# Designing a minibinder against a bacterial DUF4440 domain-containing protein

The site on this bacterial DUF4440 domain-containing protein mixes leucines and prolines with glutamines, glutamates and arginines, spread mostly over helices and loops. A binder has to cover the nonpolar patches while leaving the polar groups access to water or a partner.

Target sequence: MHSDTVKQQLIQLEQLLVQPATRLSAELLNRYLADDFYEIGASGRCFGKADVLERQPTEAPPVITQQDFECRVLADGLAQLTYRATIQRADDNSPSYSVRSSLYRFDGEKWQMVFHQGTACNPF

Starting minibinder, 79 residues: SLKDDDDERDSYFQYLYKKLKKGEKLTKKELLELAKALTKALKDGIEFAKKMENGPELIKIAEKDYKAYMKKIKKQLAQ

Predicted complex (target, then binder):
């Protein structure tokens, strides 16, 4: 049974990738984002790995919560992590709410995020 | 920025960080504020990394990045 172990690993990676220290680190981002990484944002805009690497500022980070993680092993070395998120930015009165989906691929040594999509949703 | 396409706004620390990275001169107040923010990011990242199996390796990388940024800050403070 690999799904519970994989689930825990991918939750930790998802949480690592939102840390300000990770976002400041080209080395960590290169390690945990696949070279073919692709993201569809909640507005419908699309981003690649180069876009993420180029947005590496130091900032007062927004407050991010992540909850209700589920993990599906879709194939050997391919898993999907889904969860609900809130993002509270310092200049906003209230948080934004979204459901999130990430695809991770195992490269023989480690898991890397290959896809992320956020979809705006009602408060929860 | 946070894998959310709605984050097109530069924060105050993004602004300071970009200036430092480009080699632009920051004021002493700006340098101290940036150093404080970088130190908090490191501390929070270390606390999170301790929970991970490869935590020691992650901490080493975070500390290396932090030292590189602090070296640039200290250089400007000495001017």

Every structure and effect here is computed, by comparing predicted complexes, and none is measured. Each step mutates the template, meaning the best design so far.

## Step 1: A37L and F48L

Both mutations lie in binder helix 2, where Ala37 has no stable target contact and Phe48 rests against target Gln15, Leu16 and Gln19. If you make them together, predicted binding goes down sharply. No reliable pose emerges, and neither mutation can be blamed individually.

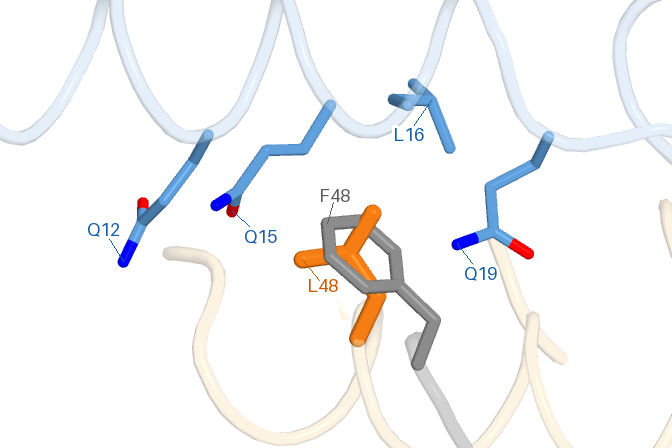
F48L beside target Gln12, Gln15, Leu16 and Gln19, with the old side chain gray, the new one orange and target residues blue. Here and below, any dashes link polar atoms that lie close in one sampled model; the discussion ignores those that don't recur across predictions.

## Step 2: I61F

Binder Ile61, in helix 3, lies against target Glu27 and Leu28. Introducing I61F is predicted to lower binding greatly. The binder cannot be placed with confidence, perhaps because the ring does not fit the space that isoleucine fills.

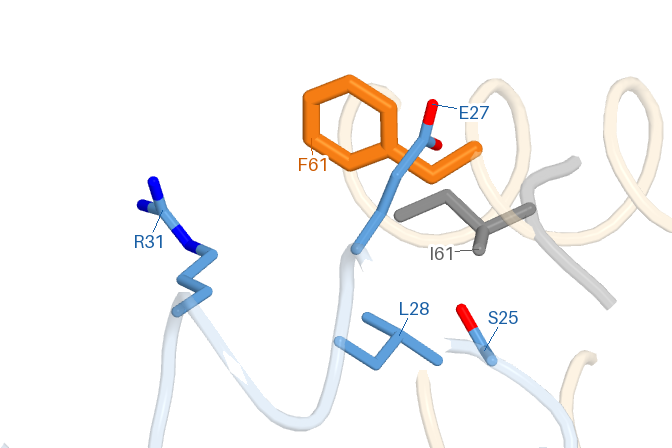
I61F near target Ser25, Glu27, Leu28 and Arg31.

## Step 3: M52F

Met52, in the loop after binder helix 2, touches target Gln12 and Leu16. Modelled binding after M52F deteriorates severely. The pose becomes uncertain; a flexible methionine may follow this surface better than a rigid ring can.

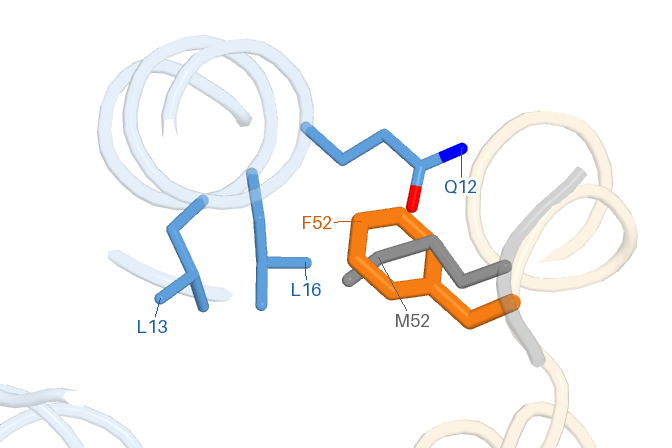
M52F near target Gln12, Leu13 and Leu16.

## Step 4: I61L

This mutation swaps binder Ile61, the neighbor of target Glu27 and Leu28, for its isomer. If you make I61L, computed binding falls steeply. There is no dependable pose. Since size and hydrophobicity hardly change, the position of the side-chain branch probably matters.

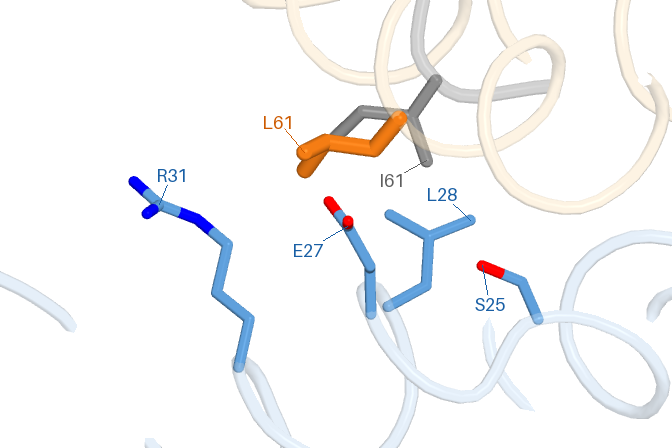
I61L near target Ser25, Glu27, Leu28 and Arg31.

## Step 5: F48N

A small amide replaces the binder ring that covers target Gln15, Leu16 and Gln19. Introducing F48N is expected to weaken binding greatly. The complex has no convincing arrangement, plausibly because asparagine is too short and polar to shield target Leu16.

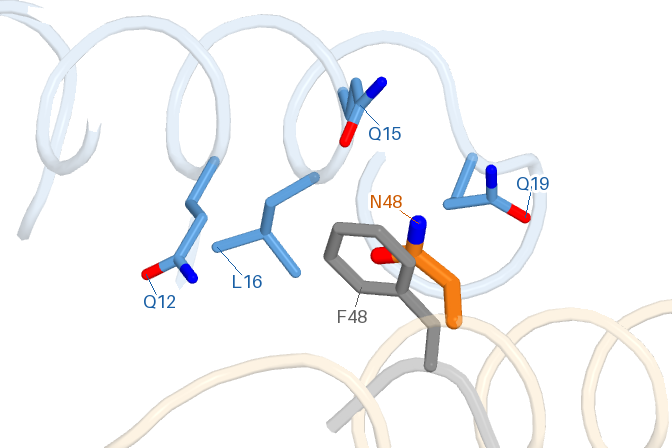
F48N beside target Gln12, Gln15, Leu16 and Gln19.

## Step 6: D5Y

Asp5, in the binder's N-terminal loop, only grazes target Gly41, Ala42 and Ser43. Predicted binding after D5Y deteriorates. The pose shifts and Tyr5 settles against target Ile64, suggesting that the ring finds a nonpolar partner at the expense of the overall fit.

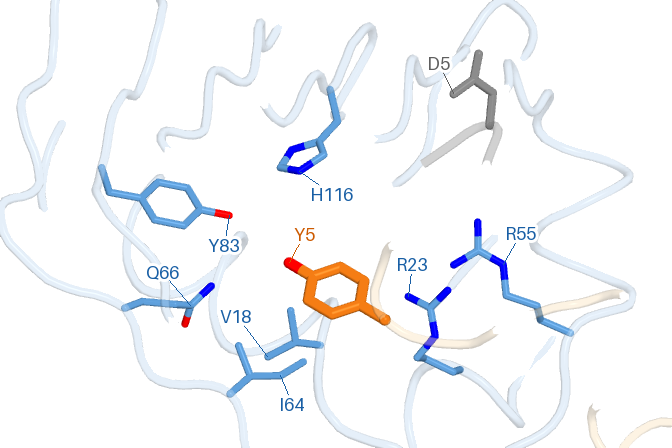
D5Y, with the old binder laid onto the new pose, near target Val18, Ile64 and Tyr83.

## Step 7: E8Y

Glu8, in binder helix 1, leans on target Arg45. If you make E8Y, modelled binding goes down. In a shifted pose, Tyr8 merely brushes target His116. Binder Asp4 gains a salt bridge to target Arg45 and Phe48 reaches target Gln12, but binder Phe13 and Tyr17 lose target Thr58 and Gln56, respectively. Those losses may outweigh the gains.

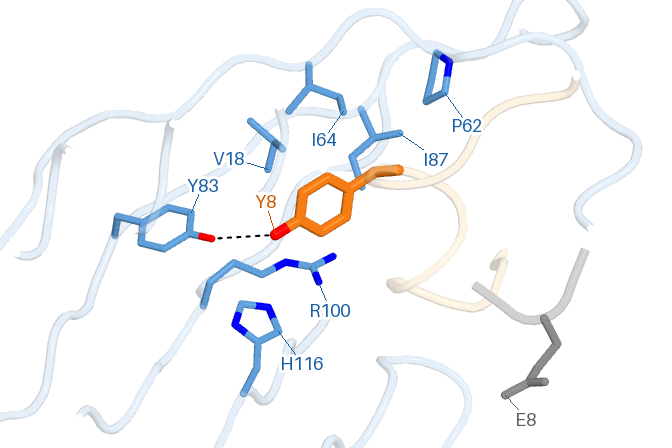
E8Y, with the old binder laid onto the new pose, near target Tyr83, Arg100 and His116.

## Step 8: E57Q

Glu57, in binder helix 3, forms a salt bridge with target Arg31. Introducing E57Q is predicted to lower binding. Gln57 holds no lasting contact, the pose moves, and binder Phe13 leaves target Thr58. Glutamine has nearly the same shape, so the missing charge is the likely cause.

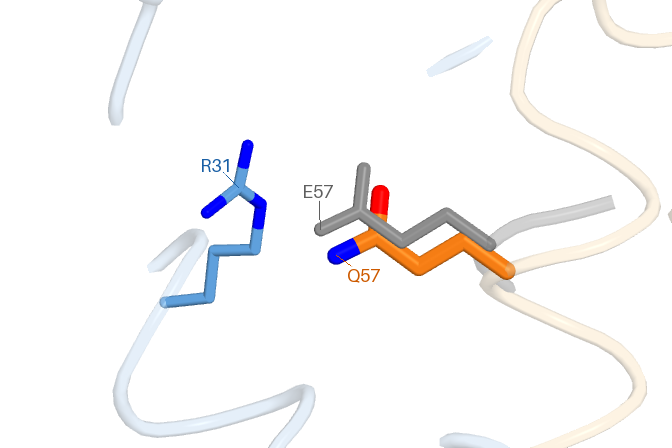
E57Q beside target Arg31.

## Step 9: E57T

The same binder glutamate, paired with target Arg31, now becomes a short, neutral threonine. Computed binding after E57T worsens. Thr57 also finds no steady partner, which again points to the salt bridge.

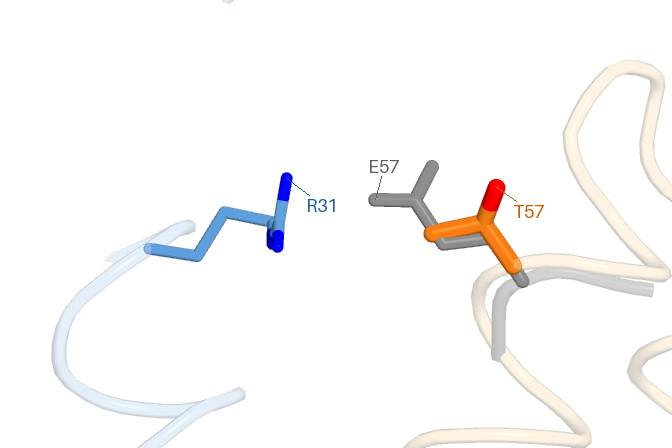
E57T beside target Arg31.

## Step 10: K3S and D5E

In the binder's N-terminal loop, Lys3 skims target Glu39 and Arg100, while Asp5 skims target Gly41 through Ser43. If you make K3S and D5E, predicted binding goes up, and this variant becomes the template.

Ser3 hydrogen-bonds to target Glu39 through both backbone and side chain, and touches target Phe47. Glu5 hydrogen-bonds to the backbone of target Ala42 and forms a salt bridge with target Arg100. A compact hydroxyl and a longer acid may suit the spacing here, though their contributions are not separated.

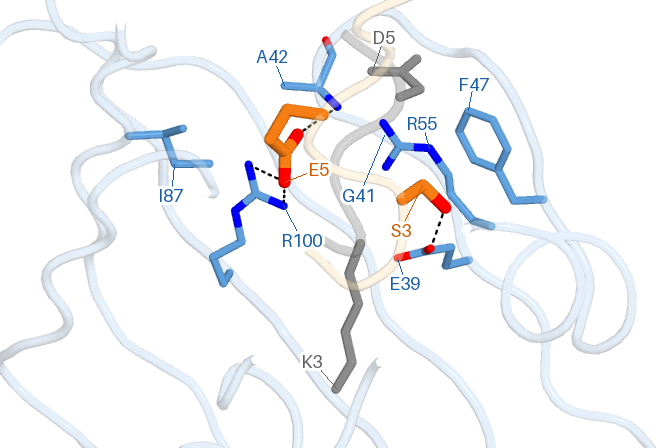
K3S and D5E near target Glu39, Ala42, Phe47 and Arg100.

## Step 11: E8W and F13N

In binder helix 1, Glu8 contacts target Arg45, and Phe13 covers target Thr58 and Glu59. Introducing E8W and F13N is expected to lower binding substantially. Trp8 nestles against target Val18, Ile64 and Ile87 in an altered pose, while Asn13 has no stable contact. Binder Gln14 gains target Pro57, but Leu2 loses target Leu17 and Phe37, and Ser3 loses a hydrogen bond to target Glu39. Either mutation could drive this rearrangement.

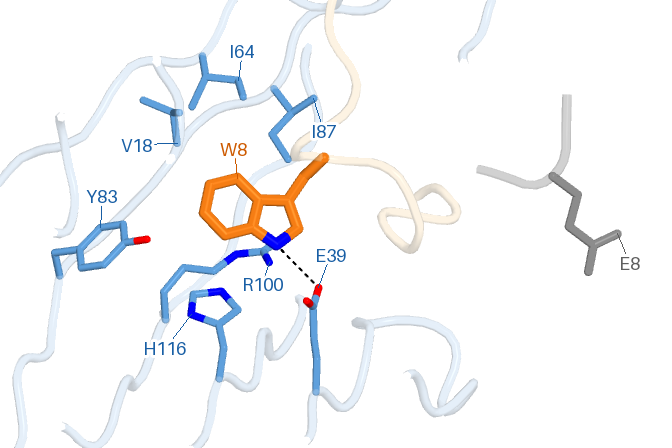
E8W, with the old binder laid onto the new pose, near target Val18, Ile64 and Ile87.

## Step 12: F48W

In this template, binder Phe48 spans target Gln12, Gln15, Leu16 and Gln19. Modelled binding after F48W deteriorates markedly. Trp48 keeps only Gln15 and Gln19, although binder Gln14 picks up target Gln56. The larger ring apparently cannot seat against target Leu16, so aromatic character alone seems insufficient.

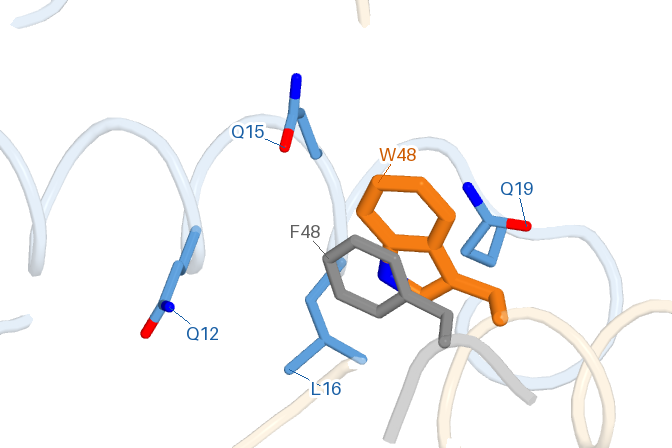
F48W beside target Gln12, Gln15, Leu16 and Gln19.

## Step 13: E33K

Glu33, in binder helix 2, has no consistent target contact. If you make E33K, computed binding rises, and the mutation joins the template. Lys33 lightly touches target Glu59, and binder Gln14 gains target Gln56. Meanwhile, binder Glu5 and Glu8 lose target Arg100 and Arg45, respectively. These contacts do not clearly explain the gain; turning repulsion from Glu59 into attraction may.

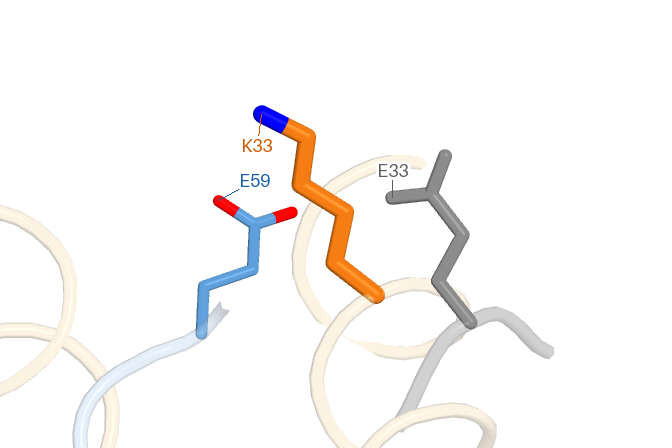
E33K beside target Glu59.

## Step 14: L2G and I61L

Binder Leu2 tucks against target Leu17, Leu33, Phe37 and Val52, with backbone hydrogen bonds to target Arg23 and Glu39. Binder Ile61 still meets target Glu27 and Leu28. Introducing L2G and I61L is predicted to lower binding drastically. No trustworthy pose remains. Glycine removes a nonpolar side chain, but I61L alone is already very damaging, so the cost of L2G is unknown.

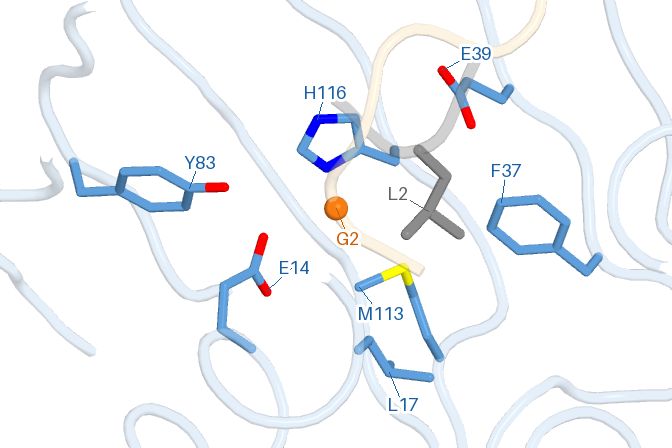
L2G, with the variant laid onto the earlier design's pose, near target Leu17, Phe37 and Glu39.

## Step 15: G45K

Gly45, in binder helix 2, makes faint contact with target Gln19 and Ala21. Predicted binding after G45K deteriorates sharply. The binder's placement is unresolved, possibly because the helix passes too close to the target to admit a long, charged side chain.

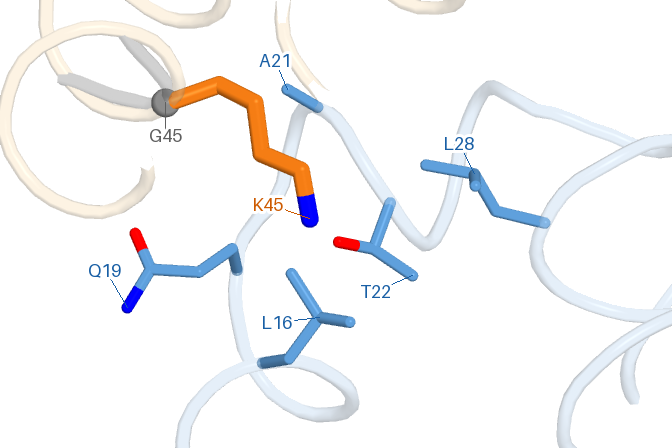
G45K, with the variant laid onto the earlier design's pose, near target Leu16, Gln19 and Ala21.

## Step 16: A62F

Ala62, in binder helix 3, makes no sustained contact with the target. If you make A62F, modelled binding goes up, and the mutation is kept. Phe62 reaches target Ala21 and Leu28, probably filling nonpolar space that alanine leaves open. Binder Leu58 gains target Leu28, and Lys33 settles against target Glu59. Binder Met52 gives up target Leu16, and Asn54 loses its hydrogen bond to target Tyr32.

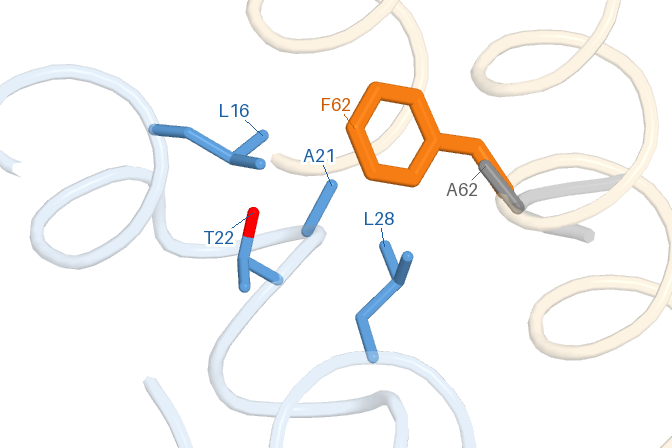
A62F near target Leu16, Ala21, Thr22 and Leu28.

## The resulting design

The best design carries K3S, D5E, E33K and A62F. It has a confidently modelled interface and is predicted to bind far better than the start.

Final sequence: SLSDEDDERDSYFQYLYKKLKKGEKLTKKELLKLAKALTKALKDGIEFAKKMENGPELIKIFEKDYKAYMKKIKKQLAQ

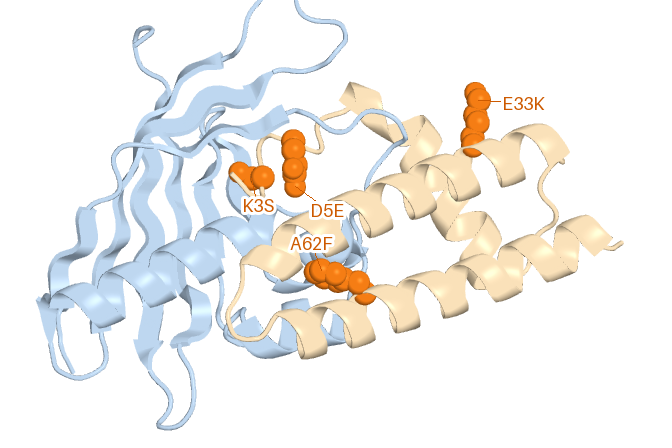
The final complex, with the target pale blue, the binder pale orange and side chains that differ from the start as orange spheres.

## What this target wants from a binder

The predictions favor closely fitted nonpolar side chains around target Leu16, Ala21 and Leu28. On the binder, that means phenylalanine at 48 and 62, flexible methionine at 52 and β-branched isoleucine at 61. Binder Leu2, Phe13, Tyr17 and Leu58 also contact the target, though none is tested alone.

Around that patch, they favor complementary polar groups: an acid at binder position 57 for target Arg31, and lysine at 33 near target Glu59. Binder Ser3 and Glu5 help as a pair, although their contacts are not retained as steady ones in the final model.

They disfavor reshaping binder residues 48, 52 or 61, neutralizing Glu57, replacing Gly45 with lysine, and placing tyrosine at 5 or 8, where the new ring comes with a shifted pose and weaker predicted binding.